Researcher: The target is a 2'-5' RNA ligase from Candidatus Taylorbacteria: MKIAMKFFVGHIIEGEAGIYHEKITRTISEKFGTAPIHLKLPPHITIVPPFEWQDERQVKEALKDAASDSVGGSFNMAGFDHFSTGTIFVAVVPSLSMQNTFQIINNRFRIFNDYNMRGRNYIPHAAVARFLTGGQFSAIWDFLEDEDPVFRSEFNKVTLFGRMPGGWEILSEEMLR

The starting design is a 73-residue minibinder: RDRRLRRDFYRALARFAATRNRAYFREARRLLELLGDPVAMALFRQAIREHLATDDDDDPPPPSAADFRPPPI

A model of the two together, with the target as the first chain:
Amino acid sequence: MKIAMKFFVGHIIEGEAGIYHEKITRTISEKFGTAPIHLKLPPHITIVPPFEWQDERQVKEALKDAASDSVGGSFNMAGFDHFSTGTIFVAVVPSLSMQNTFQIINNRFRIFNDYNMRGRNYIPHAAVARFLTGGQFSAIWDFLEDEDPVFRSEFNKVTLFGRMPGGWEILSEEMLR
Amino acid sequence: RDRRLRRDFYRALARFAATRNRAYFREARRLLELLGDPVAMALFRQAIREHLATDDDDDPPPPSAADFRPPPI
Repeated sequence: MKIAMKFFVGHIIEGEAGIYHEKITRTISEKFGTAPIHLKLPPHITIVPPFEWQDERQVKEALKDAASDSVGGSFNMAGFDHFSTGTIFVAVVPSLSMQNTFQIINNRFRIFNDYNMRGRNYIPHAAVARFLTGGQFSAIWDFLEDEDPVFRSEFNKVTLFGRMPGGWEILSEEMLR
Repeated sequence: RDRRLRRDFYRALARFAATRNRAYFREARRLLELLGDPVAMALFRQAIREHLATDDDDDPPPPSAADFRPPPI
């Protein structure tokens, strides 16, 4: 019997957008005492939320297959948005190819986790602060008024993460077409 | 002031691109007219080229707050 492991699929944000995301995430954590998400994972956009599965090879092959059917390209990151008062993120202006890739991957992965197949539209986001109180949200949202990020970024690679005792680790990466 | 308009514009544009809901397109267009900013215009034009299928005004109402829930991670 194989031991179940936790996985998730994401896109690691590189270049100027990645550098900015790490910097602003660190600044928020240091200034407002919020969870240091910059220490746990690189800047990223989640594609398939965490799920458990017993066969790592099956998951890796699924990602490889889905990536081979997916077309990469550029997209934009601009400004900030939020979910309720608990999460603030750098807003993502997805390209059509990025949205198509999200659909392809989530459809292929639905046997592992059908979360994104159950709802309406998936909203891509690059979280900079999570688990916020209402007071923390208001303070951070006001602080960010002076920030005006606008970046073009490349969506050409997807990454499989696995949960190890010390945190999330990269298990594989697949290039998009 | 302009910063708030710009933040609202980016938010509307990103929501339009993610959802294709025409209410966000109309809000982004309205804010763009107030901004007059070349970077905002470039982003707007790119999103329209990629995501706007028609000019119809019969879009569904905007997504509810439940449509913007955080994922598990």

Where do they meet?

Modeller: The binder's first helix runs from an acidic target patch (Glu145, Asp146, Asp148) across strands bearing Asp81 and Val93. Its third helix lies by target Asn76 and Ser95, and its proline-rich tail reaches target Phe83 and Pro49. All structures and outcomes here are predictions, with no measurements behind them.

Researcher: How does the binder mutation Arg11→Thr fare?

Modeller: It underperforms badly in silico. Arg11, in the first helix, rests against target Asp81, and with threonine no reliable complex emerges. A short, branched side chain may lack the reach and charge for this spot. The starting design remains our reference.

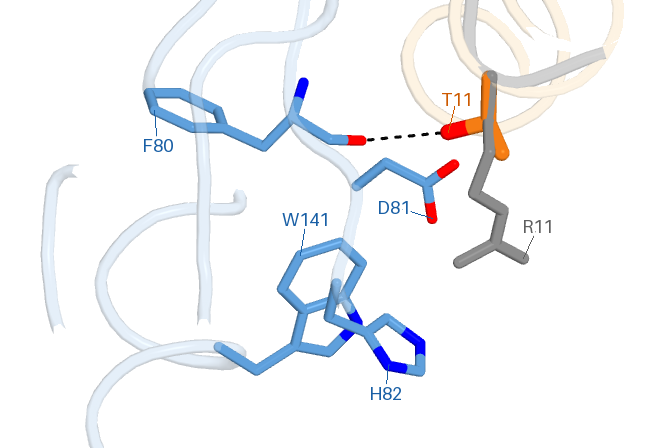
Arg11→Thr, with the old side chain gray, the new one orange, and target Phe80, Asp81, His82 and Trp141 blue. Dashes in these pictures mark polar contacts in a single prediction; the description keeps to bonds found in a majority of the models.

Researcher: What about Arg7→Lys, one helical turn earlier?

Modeller: Predicted affinity is lower. Arg7 contacts target Trp141 and Glu145 and hydrogen-bonds to the Trp141 backbone, whereas lysine keeps only the Glu145 contact. Both are positive, so arginine's longer reach and broad guanidinium group probably matter. Arg7 stays.

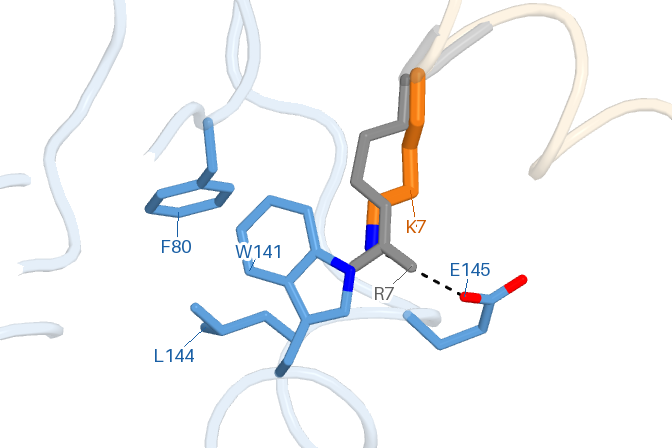
Arg7→Lys beside target Trp141 and Glu145.

Researcher: And the same exchange nearby, Arg3→Lys?

Modeller: This candidate outperforms the reference in silico and replaces it. Lysine retains the salt bridge to target Asp146 but gives up arginine's packing against Glu145 and Asp146. Binder Ala18 gains contact with target Pro124, though these changes don't clearly explain the improvement.

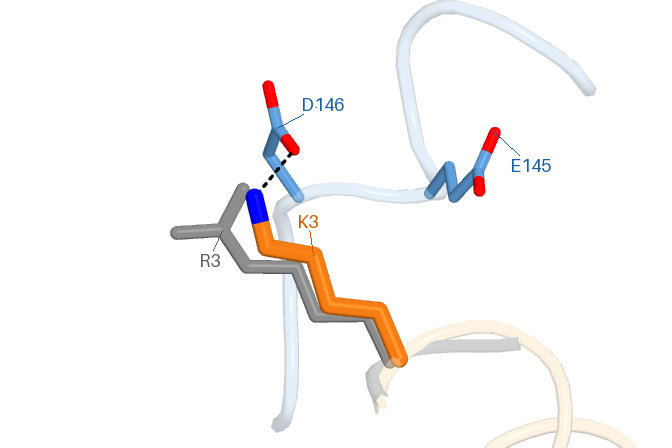
Arg3→Lys beside target Glu145 and Asp146.

Researcher: What does Arg6→Leu/Tyr10→Phe/Ala14→Gly/Arg15→Lys do in that helix?

Modeller: It is predicted to be strongly deleterious and is dropped, with no dependable binding mode. Leucine cannot make Arg6's salt bridge to target Asp148, and phenylalanine lacks the hydroxyl Tyr10 can offer that residue. Glycine may loosen the helix, and lysine may alter Arg15's pairing with target Asp81. Their effects can't be separated.

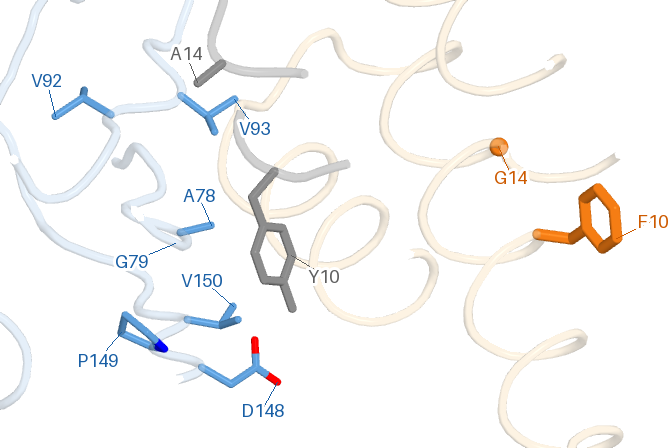
Tyr10→Phe and Ala14→Gly, overlaid on the earlier pose, near target Val93, Asp148 and Val150.

Researcher: How about Ala14→Phe alone?

Modeller: Predicted affinity is far lower, so alanine stays. It just grazes target residues Ala91 through Pro94, and with phenylalanine the binder's placement becomes uncertain. There is probably no room for a ring where the helix passes this close.

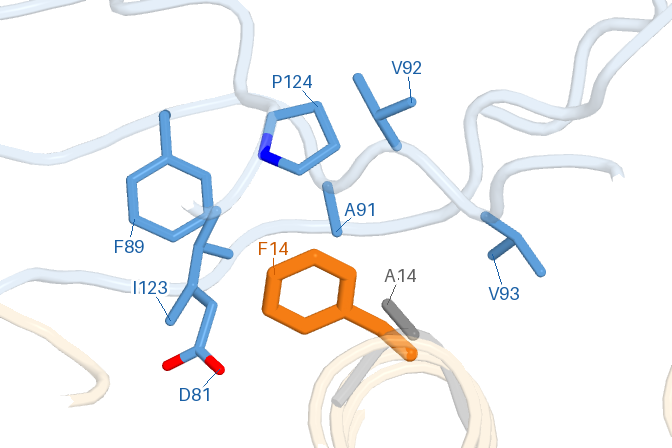
Ala14→Phe near target Ala91, Val92 and Val93.

Researcher: What happens with Arg7→Tyr/Ala14→Pro/Ala18→Ile/Phe68→Asn?

Modeller: The candidate is far inferior by the score and is set aside without a credible pose. It replaces Arg7 at target Trp141, enlarges Ala18 beside target Pro124, and removes the tail's ring from target Phe83 and Ile123. Proline also tends to break helices. Any of these could contribute.

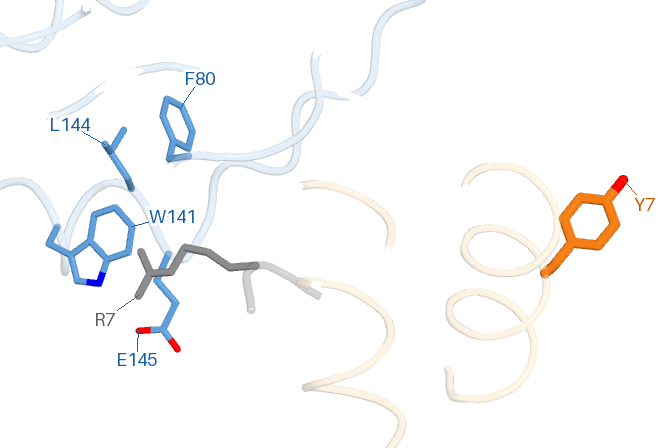
Arg7→Tyr, overlaid on the earlier pose, near target Trp141 and Glu145.

Researcher: And Arg7→Val by itself?

Modeller: It is predicted to destabilize the complex severely, so the reference stands. No trustworthy arrangement remains. Valine's side chain cannot hydrogen-bond to target Trp141 or complement Glu145. Lysine's milder penalty suggests that length and charge preserve part of arginine's contribution.

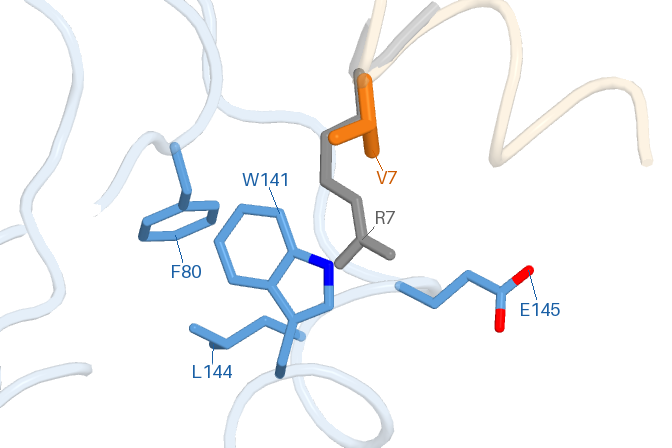
Arg7→Val beside target Phe80, Trp141, Leu144 and Glu145.

Researcher: What of Arg11→Lys/Ala18→Glu/Thr19→Ser/Arg20→Ile?

Modeller: It underperforms by a wide margin in silico and is discarded. In the reference, Arg11 meets target Asp81 and Trp141, while the other three, around the helix's end, meet target Gln99, Asn121 and Pro124. The candidate cannot be placed reliably, leaving the responsible mutation unknown.

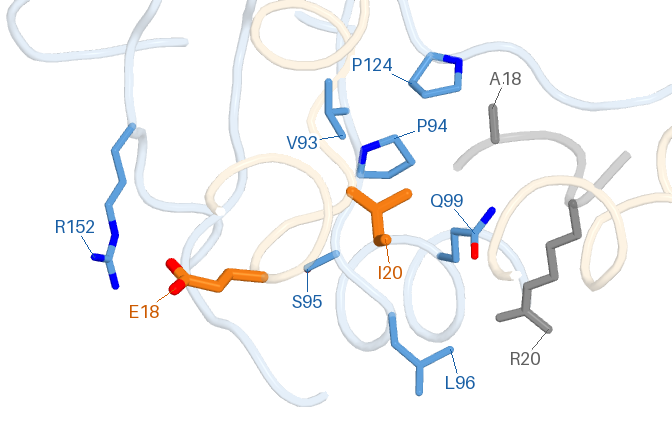
Ala18→Glu and Arg20→Ile, overlaid on the earlier pose, near target Leu96, Gln99 and Pro124.

Researcher: How does Ala17→Asp compare?

Modeller: Predicted affinity is much lower, and Ala17 stays. It nestles against target Pro94, with its backbone hydrogen-bonded to target Gln99. Aspartate yields no convincing complex, perhaps because burying a charge against a nonpolar ring is costly.

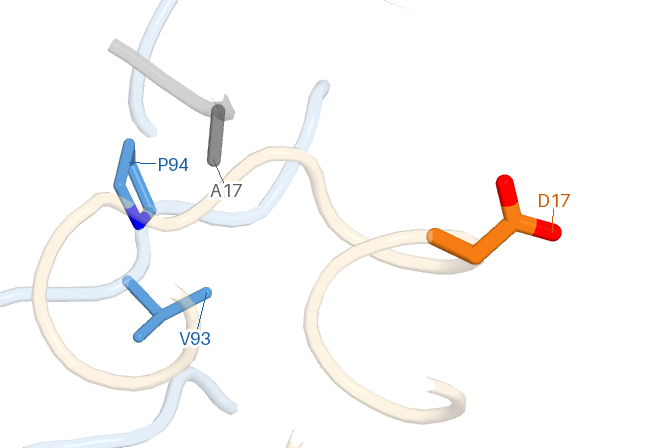
Ala17→Asp, overlaid on the earlier pose, beside target Val93 and Pro94.

Researcher: And Pro70→Asp, in the tail?

Modeller: That is predicted to be beneficial, joining Lys3 in the reference. Proline leans on target Phe83, while aspartate hydrogen-bonds to target Thr87. Binder Pro71 now covers Phe83, so the tail plausibly gains a polar anchor while preserving nonpolar contact. Elsewhere, binder His51 loses a hydrogen bond to target Gln99.

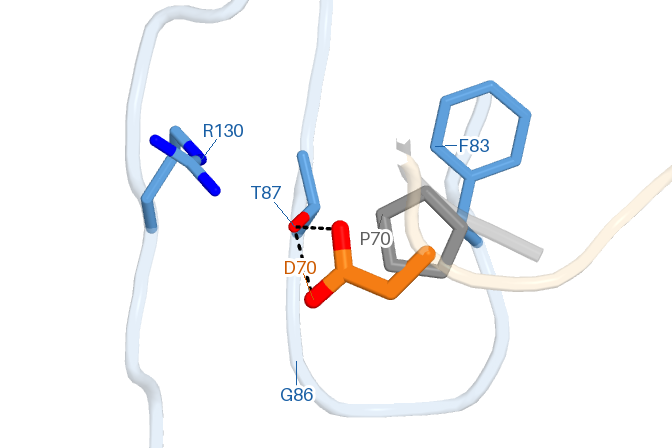
Pro70→Asp among target Phe83, Gly86, Thr87 and Arg130.

Researcher: What about its neighbor, Pro71→Ala?

Modeller: It is inferior by the score, so proline stays. Both residues touch target Phe83 and form a backbone hydrogen bond to target Arg130, so local contacts don't explain it. Proline's rigidity may help position the tail, since binder Asp67 loses its hydrogen bond to target Asn121.

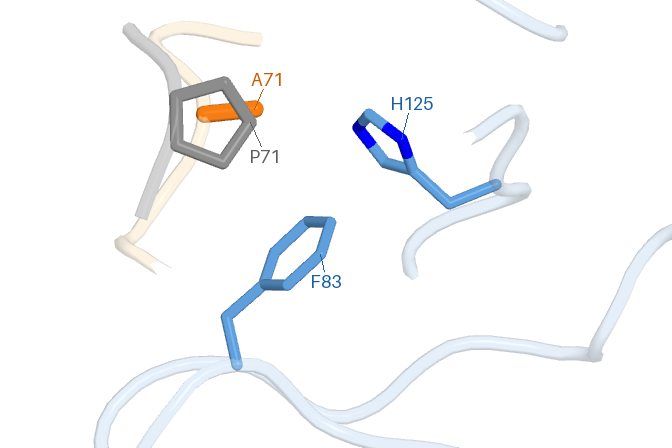
Pro71→Ala beside target Phe83 and His125.

Researcher: What does Arg69→Phe do?

Modeller: It is predicted to be neutral and isn't adopted. Arg69 sits near the like-charged target Arg120, whereas phenylalanine lies against target Pro49, Tyr115 and Met117. But the pose shifts: binder Asp70 trades target Thr87 for His125, and binder Phe68 leaves target Ile123. Gains and losses may cancel.

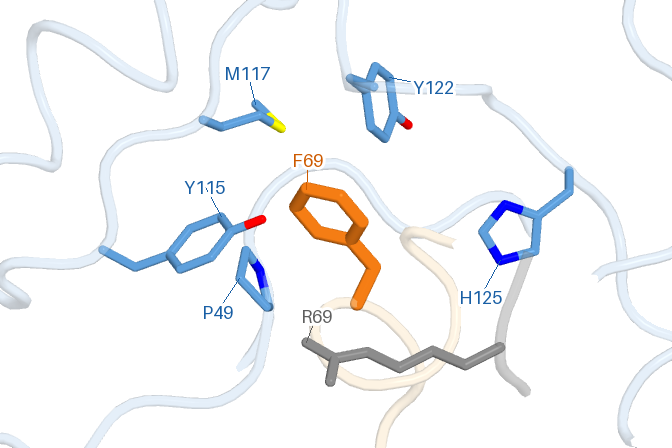
Arg69→Phe near target Pro49, Tyr115 and Met117, with the old binder overlaid on the new pose.

Researcher: How does Lys3→Arg/Glu33→Gly/Leu43→Ile/Gln46→Glu fare?

Modeller: Predicted affinity is higher, and all four enter the reference. In the third helix, Glu46 keeps the hydrogen bond to target Asn76 and adds a salt bridge to target Arg152, while Ile43 touches Asn76 as leucine does. Arg3 still pairs with target Asp146 and now hydrogen-bonds to the Glu145 backbone. Position 33, in the second helix, has no lasting target contact either way. The new salt bridge is a plausible contributor, but no mutation is isolated, and the return to arginine need not itself help.

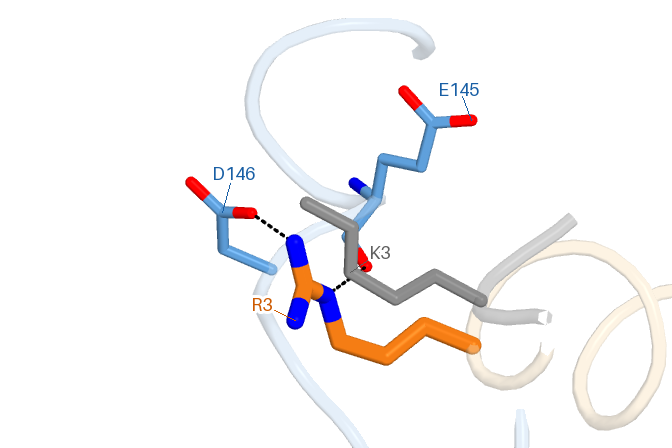
Lys3→Arg beside target Glu145 and Asp146.

Researcher: And Arg6→Tyr/Arg20→Asn/Pro63→Ala/Phe68→His?

Modeller: This set underperforms in silico and is left out. Tyr6 only brushes target Asp148, losing arginine's salt bridge. His68 still meets target Phe83 and Ile123 but lacks Phe68's backbone hydrogen bond to target Ser84. Binder positions 20 and 63 lose merely glancing contacts, so the other two are likelier, though unproven, causes.

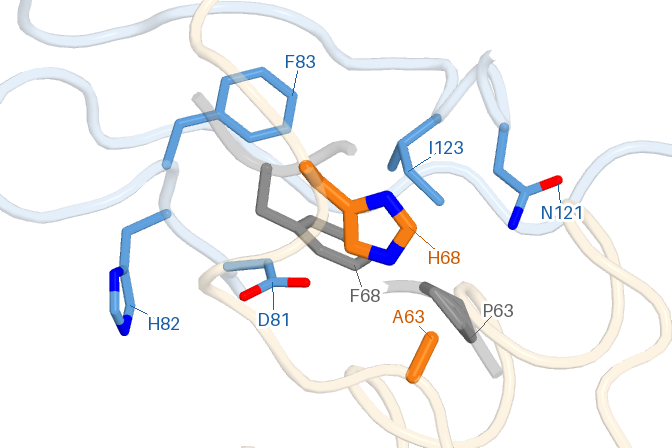
Phe68→His and Pro63→Ala near target Phe83, Asn121 and Ile123.

Researcher: What about Ala66→Gly?

Modeller: Predicted affinity is essentially unchanged, and the reference holds. This tail alanine has no persistent target partner, and glycine only skims target Arg120, so little seems to depend on the methyl group.

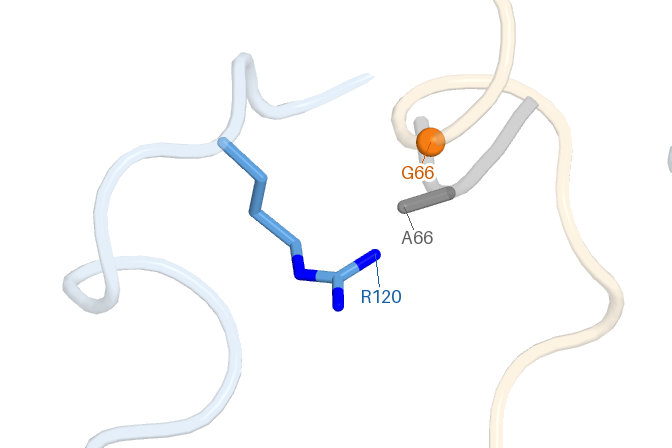
Ala66→Gly near target Arg120.

Researcher: How does Arg69→Phe behave on the current reference?

Modeller: Again it is about level by the score, so Arg69 stays. A faint contact with target Phe83 gives way to packing against target Pro49 and Tyr115. Binder Phe68 meanwhile loses target Phe83, which may offset the gain.

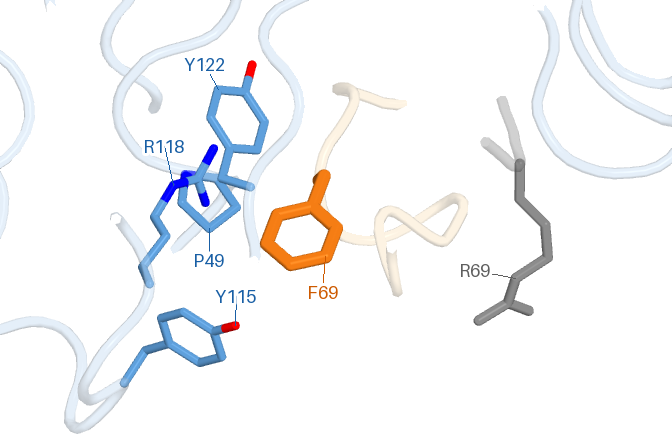
Arg69→Phe near target Pro49, Tyr115 and Tyr122, with the old binder overlaid on the new pose.

Researcher: And Arg15→Tyr/Ala17→Gly/Ile43→Ala/Asp67→Ser?

Modeller: The combination is predicted to be highly deleterious and is rejected. It removes Arg15's charge opposite target Asp81, trims the side chains meeting target Pro94 and Asn76, and changes the hydrogen-bond partner of target Asn121. With no reliable pose, the blame can't be apportioned.

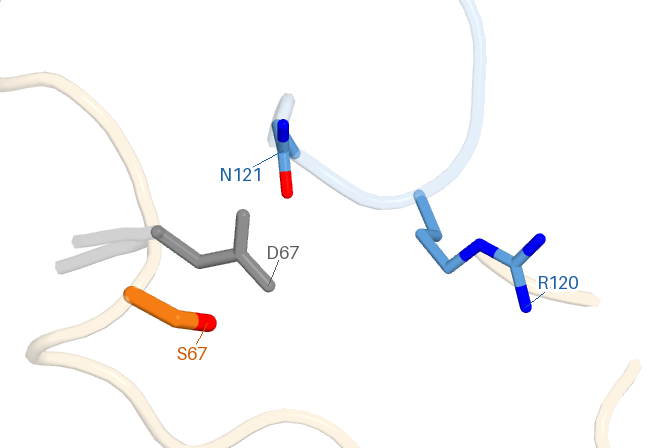
Asp67→Ser beside target Arg120 and Asn121.

Researcher: Which design comes out best overall?

Modeller: The one carrying Glu33→Gly/Leu43→Ile/Gln46→Glu/Pro70→Asp, with position 3 back to arginine. It far outperforms the start in silico, and its interface is predicted with confidence. Its sequence is: RDRRLRRDFYRALARFAATRNRAYFREARRLLGLLGDPVAMAIFREAIREHLATDDDDDPPPPSAADFRDPPI

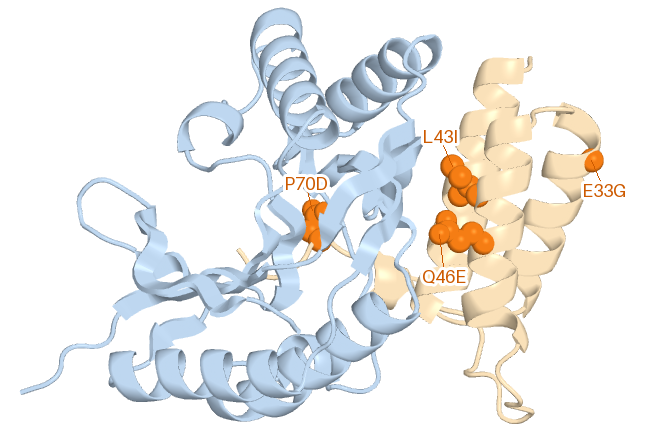
The final complex, with the target pale blue, the binder pale orange, and side chains that differ from the start as orange spheres.

Researcher: So what does this target want from a binder?

Modeller: The predictions favor a first helix with long, positive side chains facing the target's acidic residues. Single mutations support Arg7 and Arg11. The case for Arg6 and Arg15 rests on contacts and combined mutations, and that for Arg4 on contacts alone. Position 3 accepts lysine or arginine. Tyr10 lays its ring over target Ala78, Gly79 and Val150, while small alanines suit binder positions 14 and 17, close to target Val93 and Pro94.

In the third helix, the favored design offers Glu46 to target Asn76 and Arg152. In the tail, it places Asp70 at target Thr87, with aromatic Phe68 and rigid Pro71 against target Phe83. Adding a ring at binder position 69 brings no net predicted gain. The predictions argue against shortening Arg7 or Arg11, putting bulk at 14 or negative charge at 17, and exchanging Pro71 for a more flexible alanine.